# Editing a nanobody against a Paenibacillus DUF1292 protein

The target was a DUF1292 domain-containing protein from Paenibacillus, and the sequence used may represent one domain of it.

Target sequence: MTEQNSSQELKEVHIQQAQMTRDENGAYLGQVVFGVDGQSSIYEITFHSKKGKEWDYSLHFAGEPRLEEEMLQMDSWIEENDDLFDYLLDAAWSKLPE

The binder was a 125-residue nanobody, numbered sequentially rather than by an antibody scheme.

Starting nanobody: QVQLVESGGGSVQAGGSLRLSCVASGDVSSIHRIGWFRQAPGKEREGVAALILSIGLVYYADSVKGRFTVSLDNAKNTVYLQMNSLKPEDTALYYCAANTERSRGDPFGLDMDYWGQGTQVTVSA

Co-folded model of the target and the binder:
């Protein structure tokens, strides 16, 4: 049974782990493990940038896969919302040594 | 053009709770993000929580995680900030702010398009 109400259900993004390192070529490699309220899935996003200016990312399940549609939705959210992308990237960037 | 009005501030003792309201009016359909910010005496304004309206995701500054909760009532164009387990260091003027464009760089950046007047929260030891 589908319910419709006037209040929007808000879901918190939870950062569980974050790191940023440099590889052998000096490129940046970031990783964030995060979850979202209302989902059982835990995601791992990895970030890559040669110079720290333009970033590529990839998204994976960090635990057991749950629903492929949740992964596709999360990927779309990250692609379409710079605020979410920047929040996750900043979590990783803040862990960069030095 | 968007107008934002905060209310619900007040004085409480440490451990207490308050709920702030931010009522939006004007071109509210143009809002992409609403944020809560605060400024303590002698300090710079800082982000507290942010809501991405299109997807209903919220995130919090580390200092308030687990204690503060954002909620939204679309019918009233109102965003709430429920503040529990308040501490003296939460004392500040609290602002809501809205952006009609995507933010860049800082997830709690201060380059918001619209700001409310602020509502004072005072937490005594």
């Amino acid at each position: 049974m589908t319910e419709q109400n006037s209040s929007q259900e808000l879901k918190e993004v939870h950062i569980q782990q974050a790191q940023m390192t440099r590889d052998e070529n000096g490129a940046y490699l970031g990783q964030v493990v995060f979850g979202v309220d209302g989902q059982s899935s835990i995601y791992e996003i990895t970030f890559h940038s040669k110079k720290g200016k333009e970033w590529d990312y990839s998204l994976h399940f960090a635990g057991e896969p749950r629903l492929e549609e949740e992964m596709l939705q999360m990927d779309s959210w990250i692609e379409e919302n710079d605020d979410l992308f920047d929040y996750l990237l900043d979590a990783a960037w803040s862990k960069l040594p030095e | 053009q968007v107008q934002l009005v905060e209310s619900g501030g007040g004085s409480v003792q440490a451990g207490g709770s308050l709920r702030l309201s931010c009522v939006a009016s004007g071109d509210v359909s143009s809002i992409h993000r609403i944020g809560w910010f605060r400024q303590a005496p002698g300090k710079e304004r800082e982000g507290v929580a942010a809501l991405i309206l299109s997807i209903g995701l919220v995130y919090y500054a580390d200092s308030v995680k687990g204690r503060f909760t954002v909620s939204l009532d679309n019918a009233k164009n109102t965003v709430y900030l429920q503040m529990n387990s308040l501490k003296p260091e939460d004392t500040a003027l609290y602002y809501c702010a809205a952006n009609t464009e995507r933010s860049r760089g800082d997830p709690f950046g201060l380059d918001m398009d619209y700001w409310g007047q602020g509502t004072q929260v005072t937490v005594s030891a």

The site on the target combined an N-terminal loop, a strand running from K11 to V13, and a helical surface. That surface mixed the hydrophobic W77, L84 and Y87 with the acidic E80, D82, D83, D86 and D90. In the starting model, the nanobody's CDR2 paired with the strand and reached the hydrophobic residues, while CDR3 lay along the acidic stretch.

All structures and changes in binding described here came from computation, not experiment. Every edit was made in the nanobody, and each variant was compared with the parent sequence, meaning the best design up to that point.

## H32->N + I52->S + L57->I

This variant was predicted to bind better and became the parent sequence. In CDR1, H32 had only grazed target N81 and D83, and asparagine made no lasting contact. In CDR2, I52 had rested against target D83 and L84, whereas the smaller serine just brushed N81 and D83. Isoleucine at 57 kept the leucine's hydrophobic contacts with target V13, W77 and L84 but left K11.

Nearby, binder Y59 gained contact with target L84 and a hydrogen bond to its backbone, and binder I55 reached target N81. The losses included the salt bridge from binder R33 to target D83 and the backbone bond from binder V58 to target V13. A smaller residue at 52 may have let CDR2 settle differently, but no single edit could be credited.

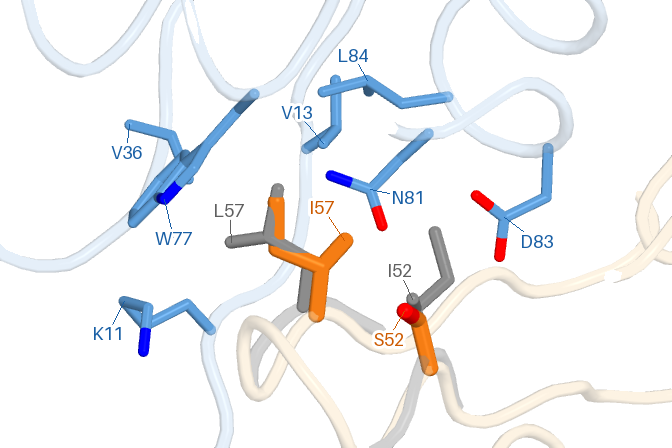
L57->I and I52->S near target V13, W77, N81, D83 and L84, with old side chains in gray, new ones in orange and target residues in blue. Throughout, dashed lines are the polar contacts of just the one model drawn; the text counts only contacts that most of the models share.

## G56->L + V58->A + S103->E

The modelled interface deteriorated sharply with these edits. CDR2 positions 56 and 58 both kept their backbone hydrogen bonds to target K11. Leucine at 56 added contact with target L10, but alanine at 58 lost the valine's contacts with L10 and E12. In CDR3, glutamate at 103 sat at the margin of target D82.

Lost packing along the strand, the replacement of a flexible glycine and an extra negative charge beside an acidic surface were all plausible causes.

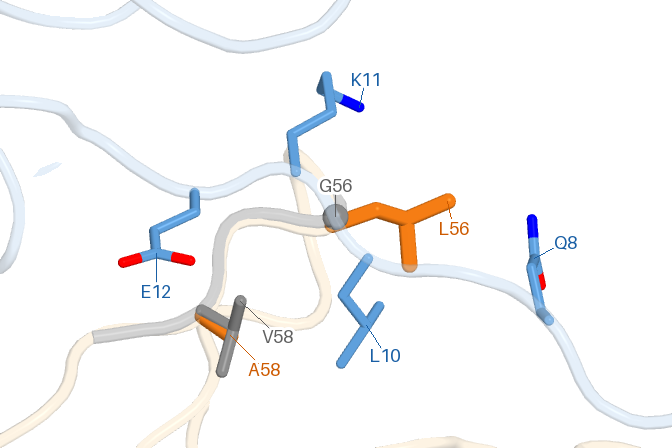
V58->A and G56->L beside target Q8, L10, K11 and E12.

## S29->F

Phenylalanine at this CDR1 position was expected to help, and it was carried forward. The serine had made no stable contact, while the new ring lay against target M1. Aromatic rings associate well with methionine, so the gain probably came from giving the target's N-terminus a hydrophobic surface to rest on.

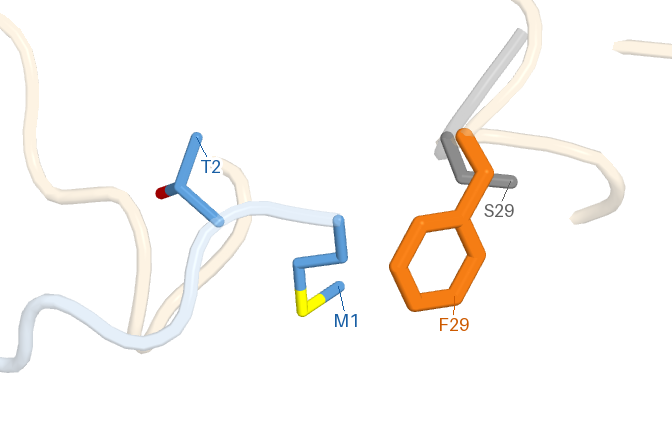
S29->F beside target M1 and T2.

## I55->H + V58->L + S103->A

This combination ranked far lower, and the nanobody adopted a different pose. In the parent sequence, I55 had touched target W77 and N81, V58 had paired with the target strand, and S103 had met target D83. Afterwards, H55 lay against target D86 and Y87 and hydrogen-bonded to D90, while L58 and A103 only skimmed target S94 and D90, respectively.

The histidine's new bond therefore belonged to a displaced binder. Putting a polar ring where isoleucine had met tryptophan may have unsettled the original pose, although that edit was not tested alone.

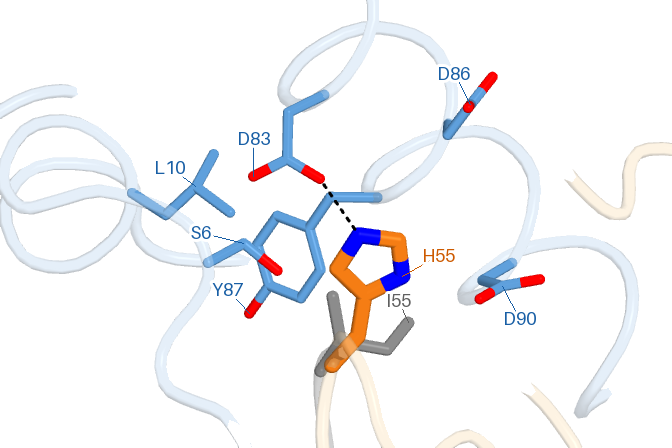
I55->H, with the old binder laid onto the new pose, shown with target S6, L10, D83, D86, Y87 and D90.

## D106->H

The modelled interface improved, and histidine joined the parent sequence in CDR3. The aspartate had offered only a backbone hydrogen bond to target D86. Histidine kept that bond and also nestled against target D86, Y87 and D90, though binder S103 lost contact with target D83.

The edit removed a negative charge beside target carboxylates and supplied a ring next to a tyrosine. Both reduced repulsion and closer packing may have contributed.

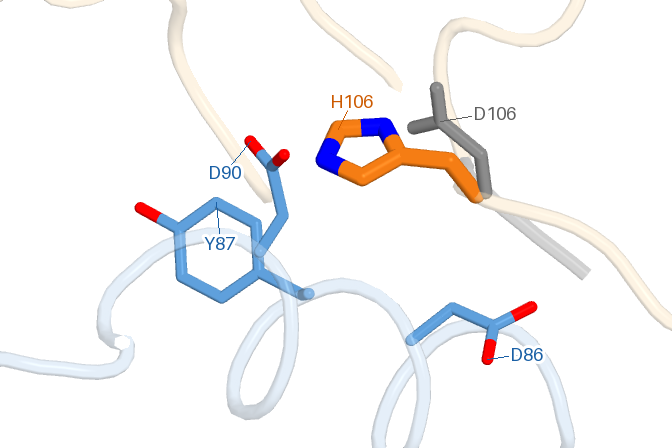
D106->H among target D86, Y87 and D90.

## R102->G

Removing this CDR3 side chain left predicted binding about the same, so the parent sequence stayed. Arginine had hydrogen-bonded to the backbone of target E80, and glycine made no persistent contact. The bond apparently added little, as is common for polar contacts that compete with water.

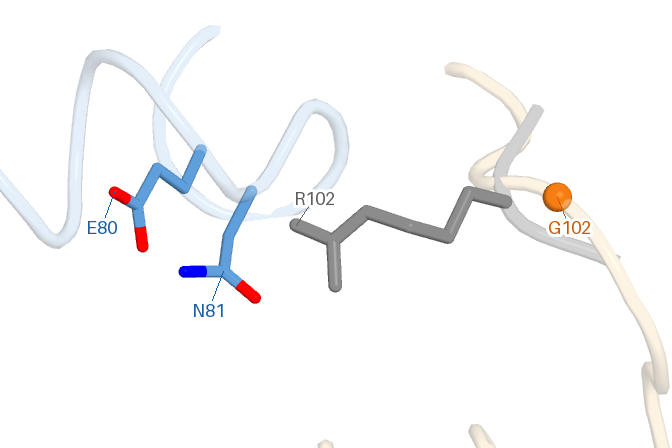
R102->G near target E80 and N81.

## N32->Y + S54->D + G109->N

The variant ranked level with the parent sequence and was not kept. Positions 32 in CDR1 and 109 in CDR3 did not engage the target before or after. In CDR2, aspartate at 54 preserved the serine's hydrogen bond to target N81. Binder R33 regained its salt bridge with target D83, and binder F29 met target M1, without a net benefit.

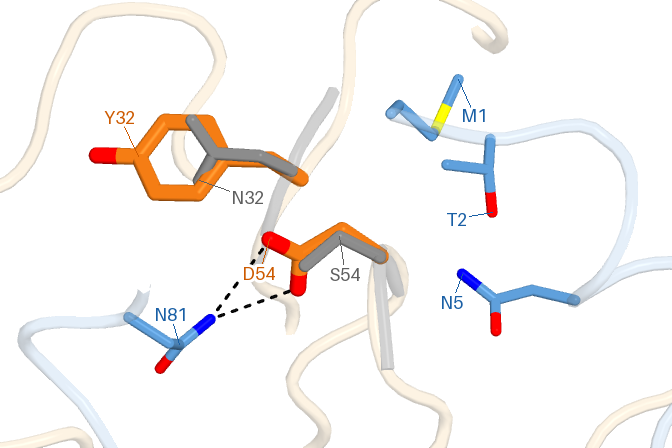
S54->D and N32->Y, shown with target M1, T2, N5 and N81.

## S54->D

On its own, this edit was expected neither to help nor to hurt. Either side chain could hydrogen-bond to the amide of target N81, which probably explained the tolerance. The salt bridge between binder R33 and target D83 appeared again, while binder L53 left target M1 and binder H106 lost its backbone bond to target D86. Serine was retained.

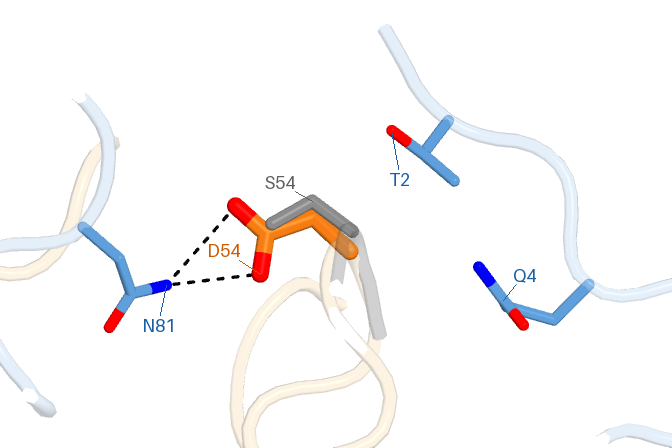
S54->D near target T2, Q4 and N81.

## S54->D + N99->K + H106->N

Together these edits made no appreciable difference to the ranking, and none was adopted. D54 again bonded to target N81, and CDR3 position 99 stayed out of contact. Asparagine at 106 traded the histidine's packing and backbone bond for a hydrogen bond to target D90. Elsewhere, binder R33 paired with target D83 and binder R104 reached target F85, which may have offset the loss.

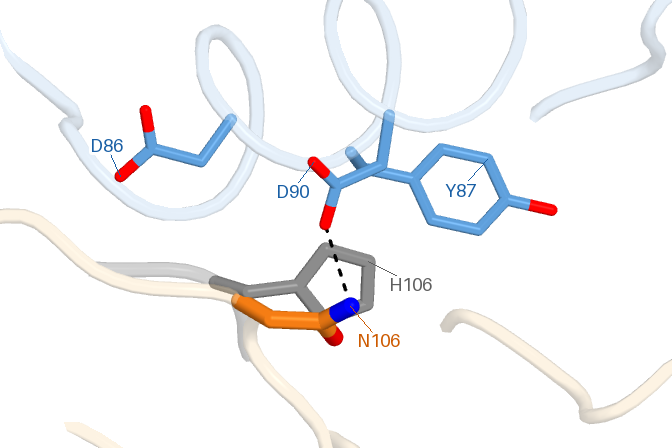
H106->N beside target D86, Y87 and D90.

## V28->Y

Predicted binding held steady with tyrosine at this CDR1 position. Valine had formed a backbone-to-backbone hydrogen bond with target M1, but tyrosine had no consistent partner, and binder L53 also lost M1. These particular contacts with a probably mobile terminus seemed dispensable. The parent sequence was unchanged.

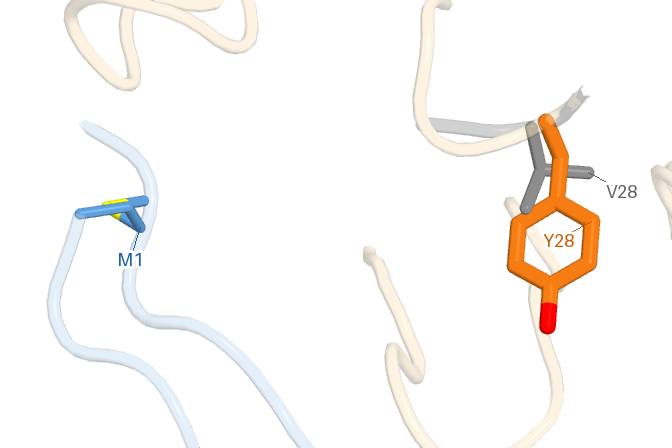
V28->Y near target M1.

## R104->Y

This CDR3 variant ranked about the same and was set aside. Arginine and tyrosine each made only glancing contact with target D82. The arginine had formed no salt bridge there, so removing its charge presumably cost little.

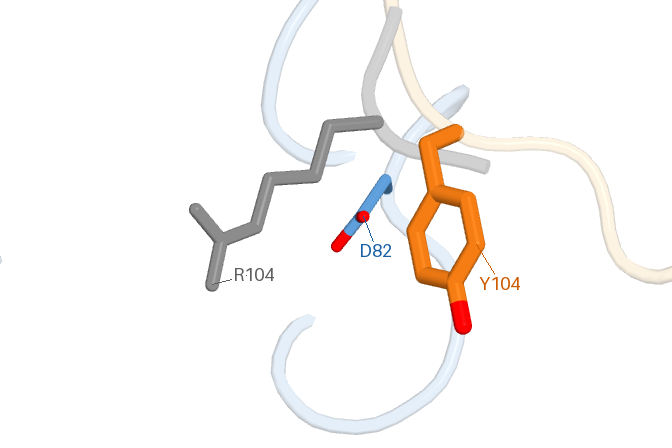
R104->Y near target D82.

## N32->Y + H106->N + G109->N

The nanobody was predicted to bind worse with this set. Y32 came just within reach of target N81, D82 and D83, and N109 remained unengaged. N106 touched target D86 and hydrogen-bonded to D90, but lacked the histidine's contact with Y87 and its backbone bond to D86. Binder I55 also lost a backbone bond to target K11, while binder R33 regained its salt bridge with target D83.

Each edit had already appeared in a variant that ranked level with the parent sequence. The decline therefore seemed to depend on the combination and could not be assigned to H106->N alone.

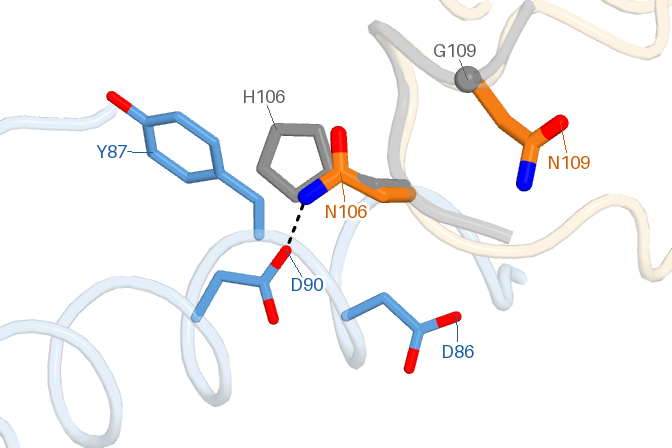
H106->N and G109->N, shown with target D86, Y87 and D90.

## R102->W

Tryptophan left the modelled interface about as favorable as before and was not carried forward. It gave up the arginine's hydrogen bond to the backbone of target E80 and merely brushed that residue, while binder L53 lost target M1. Since glycine had been equally acceptable, position 102 appeared to matter little.

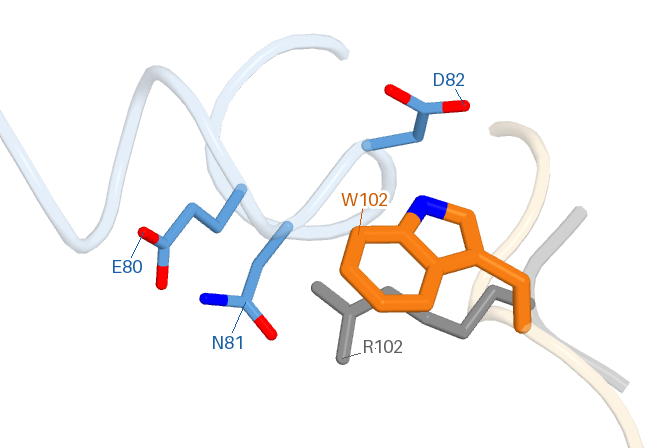
R102->W near target E80, N81 and D82.

## F29->W

Enlarging this ring barely moved the ranking, so phenylalanine stayed. In the current parent sequence, F29 lay against target E3 rather than M1. Tryptophan made no stable contact, although binder S103 regained target D83. The contacts did not explain why tryptophan matched phenylalanine, but the shifting partners suggested a loosely positioned target N-terminus.

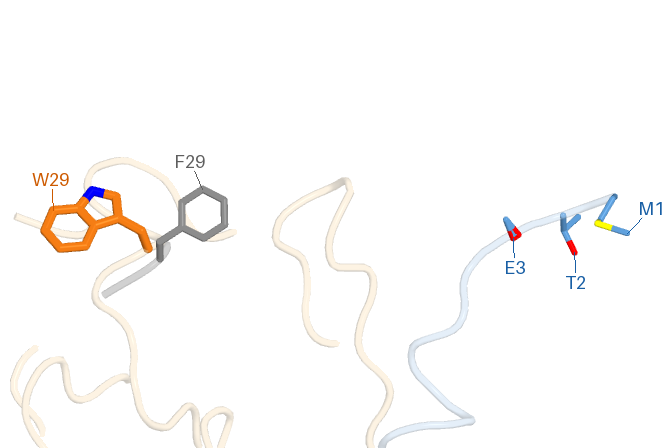
F29->W near target M1, T2 and E3.

## F108->L

No real change in binding was predicted, and the edit was dropped. Neither side chain at this CDR3 position engaged the target. Binder F29 and N77 gained contacts with target M1, and binder R102 formed a salt bridge with target D82, while binder H106 lost its hold on target D86. These indirect shifts apparently balanced out.

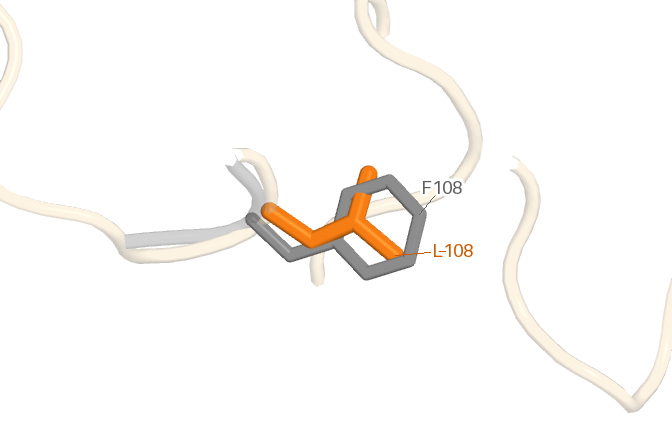
F108->L, with no target residue close enough to be drawn.

## Y59->W

This single CDR2 edit was expected to hurt severely. Tyrosine had fitted against target D83, L84 and Y87 and hydrogen-bonded to the backbone of L84. With tryptophan, the complex could not be modelled reliably, so no new contacts could be assigned. Tryptophan is bulkier and lacks the hydroxyl, which suggested that this spot required tyrosine's shape, its hydrogen bonding or both.

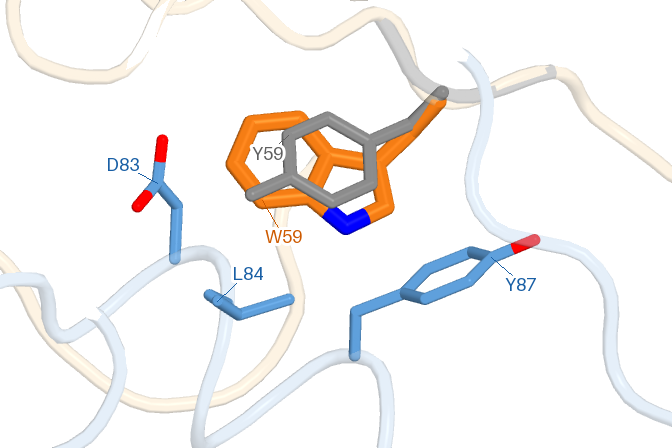
Y59->W, with the variant laid onto the earlier design's pose, near target D83, L84 and Y87.

## V58->I

Isoleucine ranked alongside valine, which remained in the parent sequence. It kept the backbone bond to target K11 and the contact with L10, but lost E12. Binder F29, I31 and N74 picked up contacts with target M1. Both side chains are hydrophobic, beta-branched and suited to strands, so the pairing was probably little disturbed.

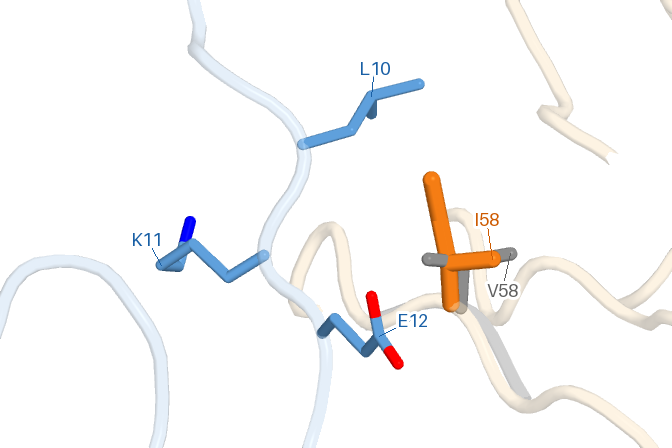
V58->I along target L10, K11 and E12.

## I57->F + V58->L + S103->Y

Predicted binding was essentially unchanged, and these edits were not adopted. F57 kept target V13, W77 and L84 and extended to K11 and V36. L58 preserved the valine's contacts and added a backbone bond to target V13. Y103 rested on target E80, where serine had only skirted D82. Further contacts formed with target M1 and V13, but binder S54 lost its bond to target N81.

A wider set of contacts thus brought no advantage. Leucine's acceptability at 58 here also suggested that it had not, by itself, caused the earlier change of pose.

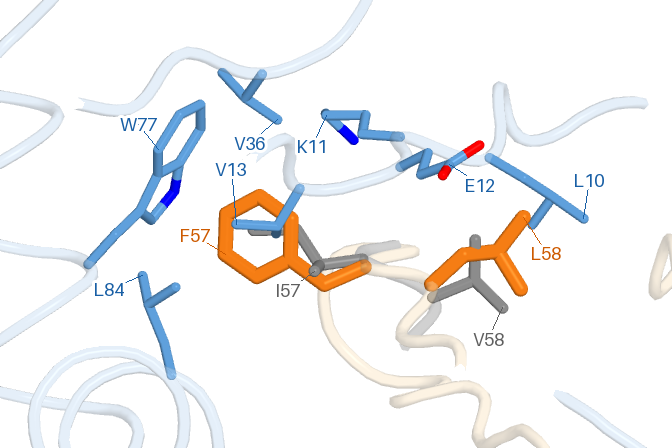
I57->F and V58->L among target L10, K11, E12, V13, V36, W77 and L84.

## The resulting design

The best design carried S29->F + H32->N + I52->S + L57->I + D106->H. It ranked far higher than the starting nanobody, and its interface was predicted with confidence.

Final nanobody: QVQLVESGGGSVQAGGSLRLSCVASGDVFSINRIGWFRQAPGKEREGVAALSLSIGIVYYADSVKGRFTVSLDNAKNTVYLQMNSLKPEDTALYYCAANTERSRGHPFGLDMDYWGQGTQVTVSA

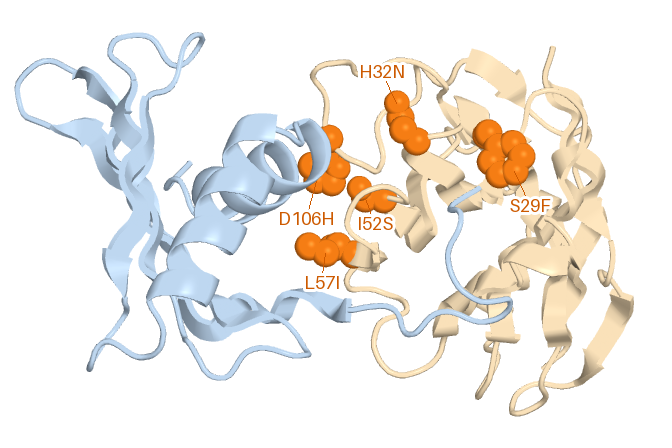
The whole final complex, with the target in pale blue, the binder in pale orange and side chains that differ from the start as orange spheres.

## What this target wants from a binder

The predictions favored an interface centered on CDR2. Binder positions 55, 56 and 58 made backbone bonds to target K11, with I55 against target W77 and a hydrophobic residue at 57 covering target V13, W77 and L84. Valine or isoleucine suited 58, and leucine was tolerated in one combination. Tyrosine at 59, against target D83, L84 and Y87, was the clearest requirement. Small polar side chains fitted at 52 and 54, where they bonded to target D83 and N81 in the final model.

At the edges, the predictions favored phenylalanine or tryptophan at binder position 29, near the target's N-terminus, and histidine over aspartate at 106, beside target D86, Y87 and D90. Binder positions 28, 102, 104 and 108 accepted the replacements tried without gain, and restoring the binder's R33 salt bridge never coincided with an improvement.

The predictions argued most directly against tryptophan at binder position 59 and aspartate at 106. Histidine at 55, leucine at 56, alanine at 58 and glutamate or alanine at 103 also warranted caution, though each appeared only within a combination that ranked far lower.